Fitting a minibinder to SAR116_1625

How does a small protein hold a surface that is both greasy and positively charged? The site on UPF0102 protein SAR116_1625, from Puniceispirillum, mixes leucine and tryptophan with arginine across a helical face and a nearby loop. Covering it means burying hydrocarbon while accommodating charges that are usually happier in water. The structures and binding effects described here all come from computation, not measurement.

The target sequence is: MATADHTGSNMPITNRTPHKTSPHKTSKSARFKAAEKAGHLAEARAALWYRLRGFRILARRWHSHVGEIDIIAQRGALLVFCEVKYRQQDIHSASPSTRQQKRITRAASLFMAASPQHHNHQCRFDVILIERKPHALWSRLIPIINAW

The starting minibinder, 93 residues long, is: MLKRLKKVLKEFVRKNNSFSPEVLKVVLEFIADFGEDNGVDVDELKEFLKKFVKYLKKNFKKNDEDDEEIDEIVEKFSKELKKKKKKLKKKIQ

Predicted complex (target, then binder):
């Protein structure tokens, strides 16, 4: 069972790149290209998790003026809006801040308003946490279903 | 269980249109998570890994320069899977 924790730090998760504000890349921007690719792979890993569970991925990095949604997935009448978080330490809160939750919820409402076929669908808000514990060789995917 | 994992992983690699150390790390991490979450035997996971890496090399490898890095990554993950098996046995005993 995933637990939401509202007592955690509000410090931004440093391994989440600001992909929506990335500048135009030059041929010499190999570091920024690698960071952007790593961010795409982390989100792709979360999407893979949903696909194994029968979900179809409707959108990744869905942008709106009210907020951004990392993954939008659907399985039957269930529509999931997912935030992907990556941490190298396990002492930080897994839950997005209340402000981030409101931003994602507003963006989800806009998505549904723009797509009338989803009018009767149930909404669910998930967090996929990708966490690397100290001294671990690889990161682990931790799903937090119904995070808010 | 493993058949479905193979299908989804093949599609993942195809959609990324590359076989790189970064993609391989994601694949390996997901295989390890899947095995731990579903209680798949470590030897069975290693066999799946061996076959899947062979598939990736056959279908997506672009040059020989990546072979040494790929093999090193796979070896590290295989050792870590074996290490987790040893810890589990000690806890049970």
């Amino acid at each position: 069972m995933a637990t939401a924790d509202h007592t955690g730090s509000n410090m931004p998760i440093t391994n989440r790149t600001p992909h929506k504000t990335s500048p135009h890349k030059t041929s010499k921007s190999a570091r920024f290209k690698a960071a952007e690719k790593a961010g795409h792979l982390a989100e792709a890993r979360a999407a893979l998790w949903y696909r194994l569970r029968g979900f179809r991925i409707l959108a990744r990095r869905w942008h709106s003026h009210v907020g951004e949604i990392d993954i939008i997935a659907q399985r039957g009448a269930l529509l999931v809006f997912c935030e992907v978080k990556y941490r190298q330490q396990d002492i930080h809160s897994a839950s997005p801040s209340t402000r981030q939750q409101k931003r994602i919820t507003r963006a989800a409402s806009l998505f549904m308003a723009a797509s009338p076929q989803h009018h009767n669908h149930q909404c669910r808000f998930d967090v996929i946490l990708i966490e690397r514990k100290p001294h671990a060789l690889w990161s682990r995917l931790i799903p937090i279903i119904n995070a808010w | 269980m493993l058949k479905r994992l193979k299908k989804v992983l093949k599609e993942f690699v195809r959609k990324n249109n590359s076989f790189s150390p970064e993609v391989l790390k994601v694949v390996l991490e997901f295989i390890a998570d899947f095995g731990e979450d579903n209680g798949v035997d470590v030897d069975e996971l290693k066999e799946f890994l061996k076959k899947f890496v062979k598939y990736l090399k056959k279908n997506f490898k672009k040059n020989d320069e990546d072979d040494e890095e790929i093999d090193e990554i796979v070896e590290k993950f295989s050792k870590e899977l074996k290490k987790k098996k040893k810890k589990l046995k000690k806890k049970i005993q």

Binder helix 1 lies against the target's A44, L48, R51 and L52. Helix 2 runs from target L41 and R45 to the loop around W138, which helix 4 also touches. Each candidate is compared with its parent, the best design so far, and every substitution is in the binder.

Which direction does predicted binding move with K15→E? Nowhere; it stays about flat. In helix 1, K15 puts a positive charge near target R51, and glutamate turns that into a salt bridge. The exchange looks attractive, but water may compete well for both charges. The starting design remains the parent.

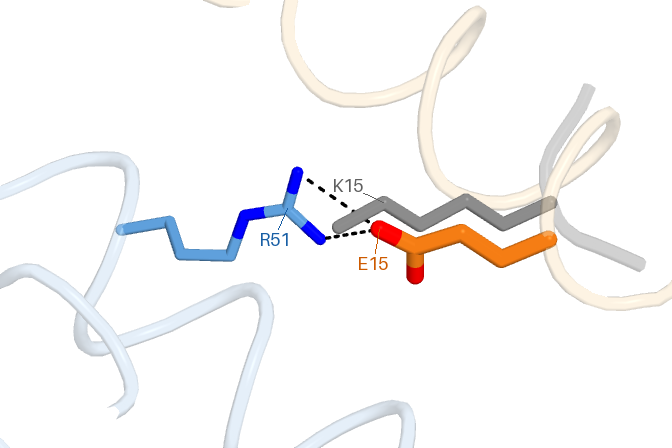
K15→E beside target R51, with the old side chain gray, the new one orange and target residues blue. Dashes in these pictures mark polar contacts in a single prediction; the description keeps to bonds found in a majority of the models.

Is the A32→M candidate predicted to bind less or more avidly than its parent? More avidly. Alanine at this helix 2 position has no steady target contact, whereas methionine reaches target W138. A flexible, nonpolar chain suits the broad tryptophan ring, which probably explains the gain. Binder D33 also picks up a salt bridge to target R140, and binder K76 meets target L137. This becomes the parent.

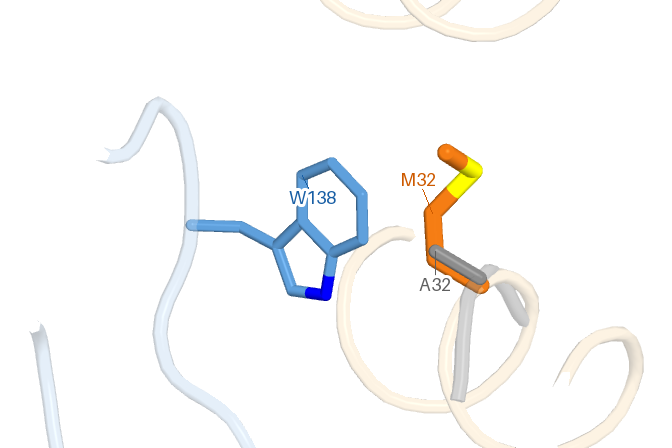
A32→M with target W138.

Does D33→N make a poorer binder in the model? No, a roughly equivalent one. The helix 2 aspartate forms salt bridges with target R45 and R140. Asparagine gives up these and a hydrogen bond to target W138, but hydrogen-bonds to R45 and keeps the bond to the target's L141 backbone. Neutral polar contacts seem sufficient here. The parent keeps D33.

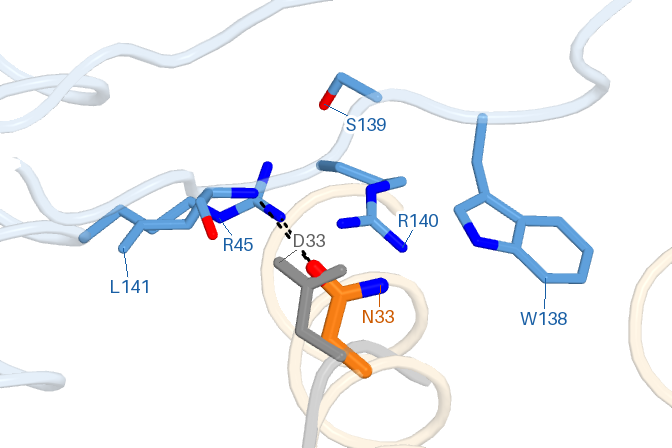
D33→N among target R45, W138, S139, R140 and L141.

Consider F12→Y with D71→E. Does the pair raise, lower or preserve predicted binding? It raises it. In helix 1, tyrosine rests on target A44 and L48 just as phenylalanine does, while position 71 in helix 4 has no steady target contact either way. Elsewhere, contacts are only lost, including binder E36's salt bridge to target R140. The contacts leave the gain unexplained, and neither substitution can claim it alone. Both carry forward.

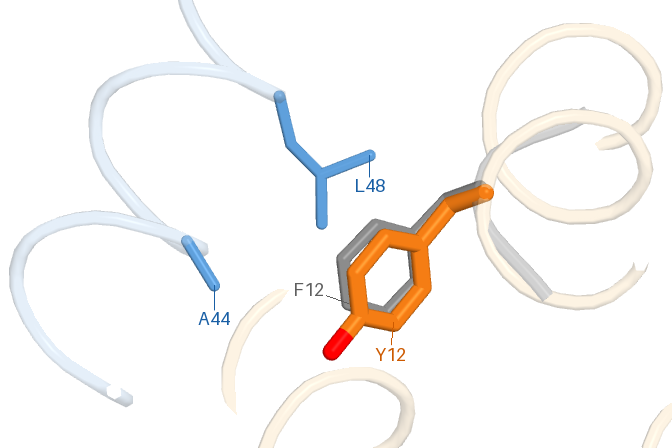
F12→Y with target A44 and L48, the old binder laid onto the new pose.

Tighter or looser predicted binding after E36→G? Much looser. The helix 2 glutamate lies against target R140, while glycine has no side chain to offer. Helix 4 suffers too, as binder F77 and K84 lose contact with target L137 and W138. Glycine favors helices poorly, so the damage may involve local shape as well as reach. E36 stays.

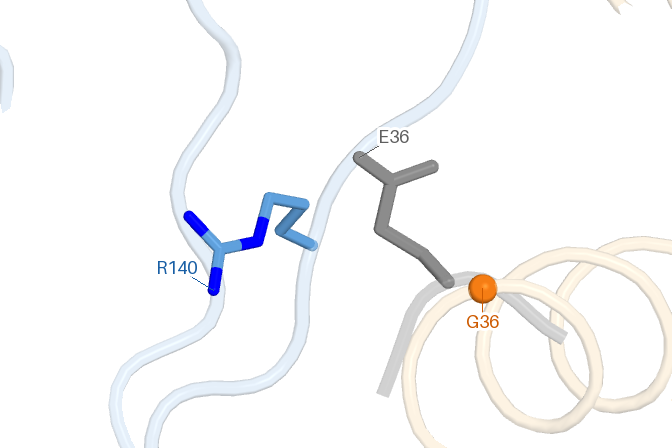
E36→G with target R140.

With E75→D, would the model call the result a stronger or weaker binder? Neither; it is comparable to before. This helix 4 position has no steady target contact with either acid, so shortening it plausibly matters little. The parent is unchanged.

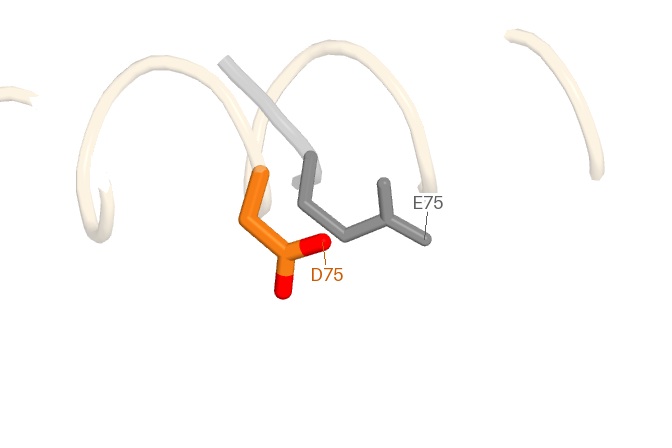
E75→D, with no target residue close enough to draw.

Which way does predicted binding go with E11→R, V26→A, E29→R and E65→T together? Sharply downward, and the model cannot place the binder with confidence. In the parent, E11 in helix 1 grazes target R51. In helix 2, V26 covers target L41 and A44, and E29 pairs with target R45 and R132. E65 in helix 4 has no steady contact. Adding arginines opposite arginines while trimming a hydrophobic contact could be costly, but the blame cannot be divided. All are dropped.

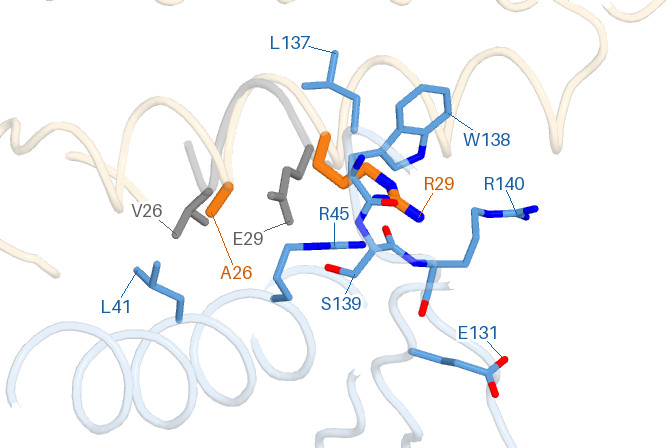
E29→R and V26→A laid onto the earlier pose, near target L41, R45, E131 and L137 through R140.

Should the F30→V candidate bind less or more avidly, going by the prediction? More avidly. Phenylalanine in helix 2 touches target R45, L48, W49 and L52, while valine touches only L48. Yet other binder residues move in: L5 meets target L52, E22 meets L41, and V26 meets R45. Although some contacts are lost, including those of binder D33 and E36 against target R140, the smaller side chain may let the helices settle better. This is the new parent.

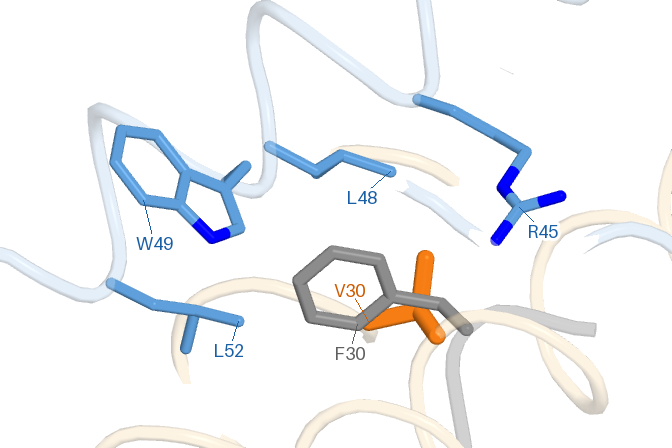
F30→V facing target R45, L48, W49 and L52.

Is the candidate with V8→L and D37→E a poorer binder by prediction? Yes, it is poorer. Leucine in helix 1 touches target R51 and L52, as valine does. Glutamate in helix 2 keeps the salt bridge to target R53 and adds a hydrogen bond to W49. However, binder V30 loses target L48. The longer side chains may disturb the fit, though neither is tested alone. The parent stands.

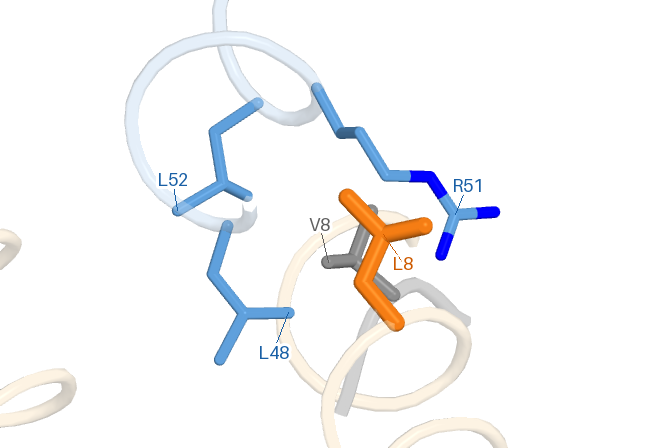
V8→L with target L48, R51 and L52.

Take L5→A with E29→M. Is predicted binding raised, lowered or preserved? It is lowered greatly. Alanine in helix 1 hardly reaches target L52, which leucine covers. Methionine in helix 2 still lies against target R45 and W138, but loses glutamate's salt bridge to R45 and hydrogen bonds to target S139. Lost hydrophobic cover, a nonpolar group in polar surroundings, or both could be responsible. Neither is kept.

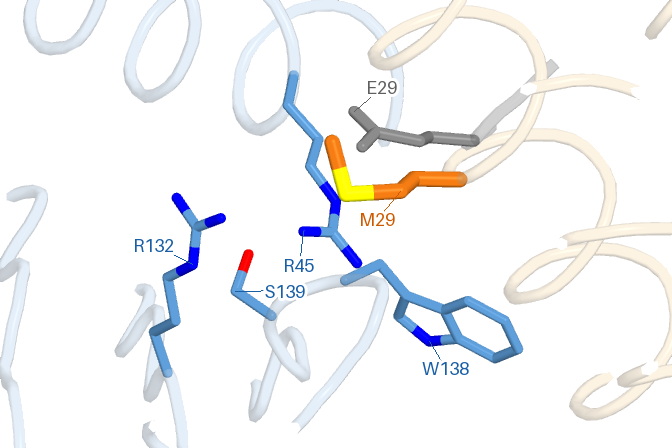
E29→M among target R45, R132, W138 and S139.

Does the model expect tighter or looser binding after K76→D? Neither, really. Lysine and aspartate at this helix 4 position both touch target L137. Leucine has no charge to pair with, which may explain why the reversal matters so little. K76 remains.

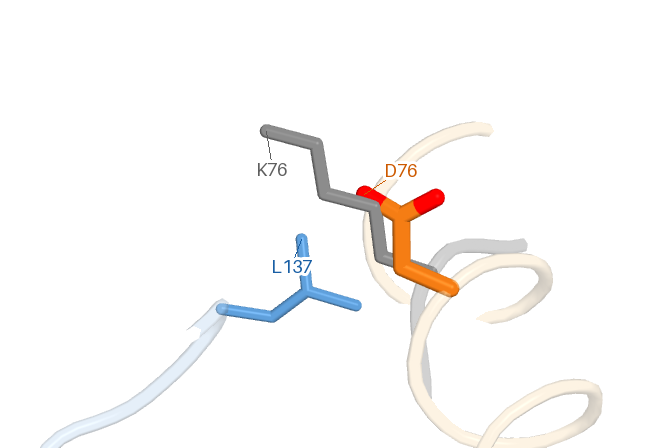
K76→D with target L137.

If K15→E, K25→Q, E29→N and E75→D are combined, is the predicted binder stronger or weaker? Stronger. E15 forms a salt bridge with target R51, and Q25 in helix 2 removes a positive charge near target R132, only brushing L41. N29 stays against target R45 and W138 without glutamate's salt bridge or hydrogen bonds, so those are evidently dispensable in this setting. D75 has no steady contact. Binder R4 also gains a hydrogen bond to the target's R51 backbone.

K15→E and E75→D were each neutral alone in earlier parents, which points toward positions 25 and 29 or a joint effect, without settling it. All four carry forward.

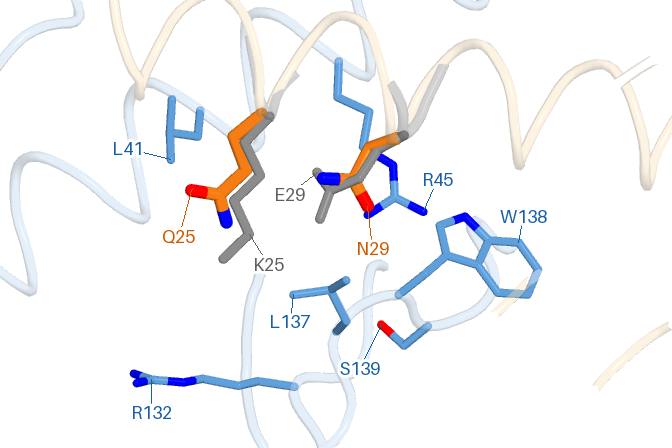
E29→N and K25→Q near target L41, R45, R132, L137, W138 and S139.

Where does D66→E send predicted binding? Nowhere much. Neither acid makes steady target contact from this spot in helix 4, and the charge is conserved. The parent stays.

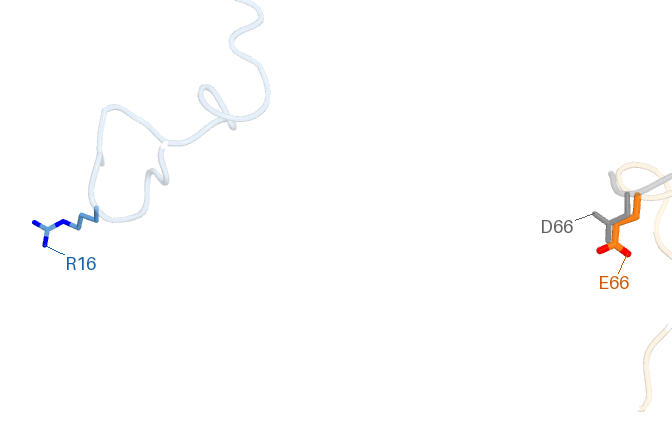
D66→E with target R16.

With N16→Q and Q25→D, is binding expected to be less or more avid? About equally avid. Position 16 in helix 1 has no steady target contact before or after, and aspartate at 25 gives up a faint touch on target L41. Binder E80 replaces F77 against target L137. A negative charge at 25 brings no evident benefit in this pairing, and neither substitution is adopted.

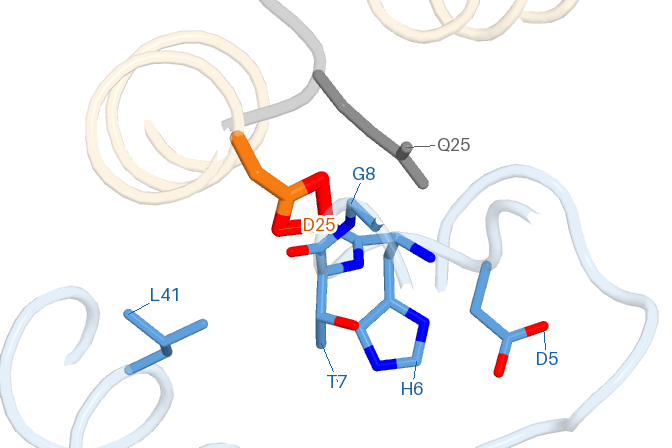
Q25→D with target D5, H6, T7, G8 and L41.

Is the E11→S candidate a poorer binder, as modelled? No, it is about equivalent. In helix 1, a salt bridge to target R51 becomes a hydrogen bond. With binder E15 also serving that arginine, a small polar group may be enough. The parent retains E11.

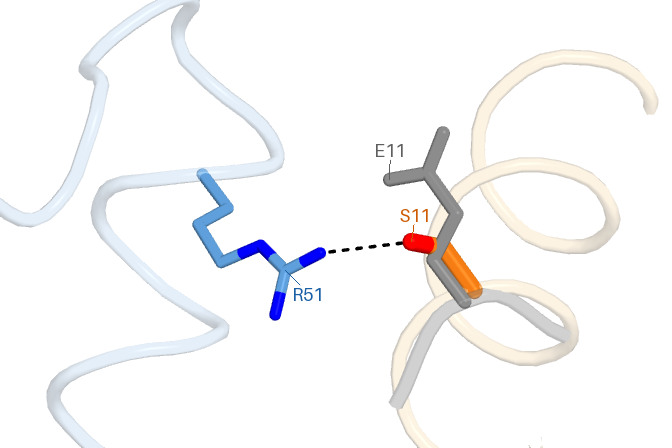
E11→S with target R51.

Consider L5→M, E15→K, S20→L and E65→A. Do they raise, lower or preserve computed binding? They lower it. Methionine still touches target L52, but lysine forfeits the salt bridge to target R51. Position 20, in a loop, and position 65 make no steady contact. Binder R4 loses its bond to the target's L52 backbone, and binder V26 loses target A44. Since the charge at 15 mattered little on its own earlier, the lost bridge may not be the whole explanation. None is kept.

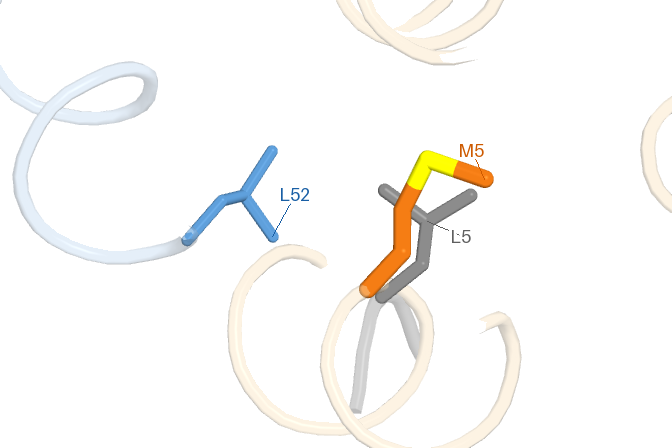
L5→M with target L52.

Tighter or looser in the model after V8→R, Y12→H, V26→D and E69→I? Far looser, with no reliable placement of the binder. In the parent, V8 covers target L52, Y12 covers A44 and L48, and V26 covers L41 and A44, while E69 in helix 4 has no steady contact. Putting charged or more polar groups against this greasy strip is the likely trouble, although no single substitution is isolated. The parent holds.

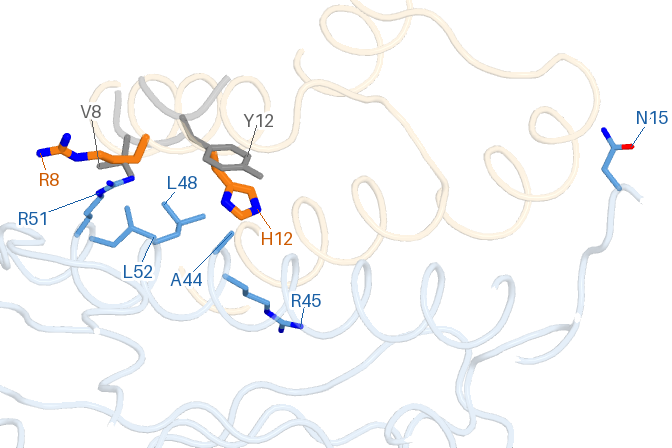
Y12→H and V8→R near target N15, A44, R45, L48, R51 and L52.

Would E36→D with D66→I give a stronger or weaker predicted binder? A much weaker one, in a different pose. E36 now lies against target W138, and the shorter aspartate makes no steady contact. Position 66 has none before or after. Like glycine, aspartate has less reach and less liking for helices than glutamate, which makes position 36 the suspect, though the isoleucine may contribute. Both are dropped.

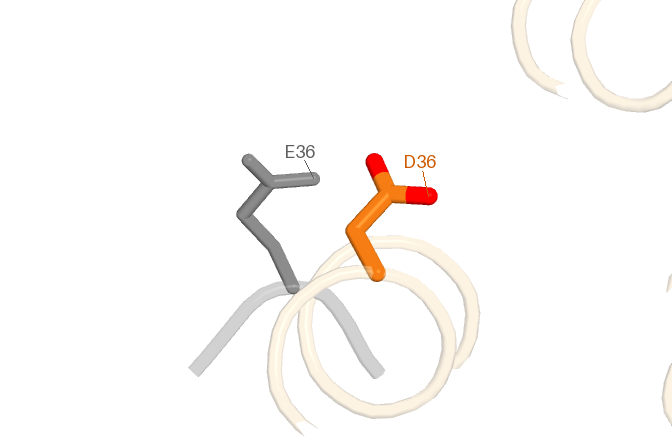
E36→D, with the old binder laid onto the new pose and no target residue close enough to draw.

The best design overall carries F12→Y, K15→E, K25→Q, E29→N, F30→V, A32→M, D71→E and E75→D. It is predicted to bind far better than the start, with a confidently modelled interface.

Its sequence is: MLKRLKKVLKEYVRENNSFSPEVLQVVLNVIMDFGEDNGVDVDELKEFLKKFVKYLKKNFKKNDEDDEEIEEIVDKFSKELKKKKKKLKKKIQ

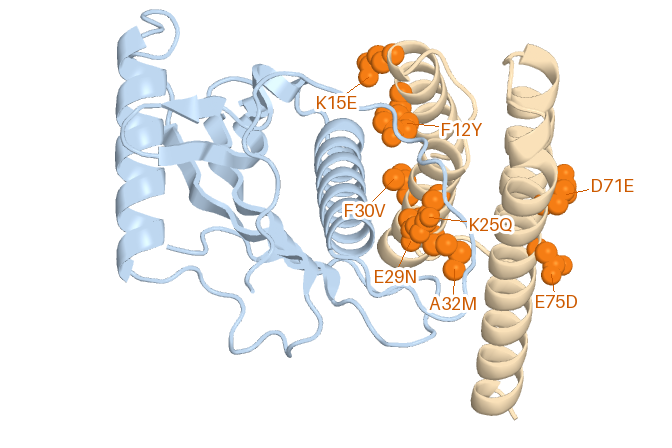
The final complex, with the target pale blue, the binder pale orange and side chains that differ from the start as orange spheres.

So what does this target want? The predictions favor hydrophobic cover of moderate size along its L41, A44, L48 and L52, supplied by binder L5, V8, Y12, V26, V30 and F34. At position 30, valine does better than phenylalanine despite touching less. Around target W138, they favor a long nonpolar side chain at binder position 32 and glutamate at 36, while binder K76 and F77 rest on target L137. Positions 30, 32 and 36 have the clearest support, because each is tested alone.

Facing the target's arginines, the predictions favor acidic or neutral polar groups: binder 11 and 15 at R51, 29 and 33 at R45, and 37 at R53. Individual salt bridges often seem replaceable. They argue against shortening E36 and, on the looser evidence of combined substitutions, against trimming L5, enlarging V8 and D37 together, charging the hydrophobic strip, or setting new arginines opposite the target's own.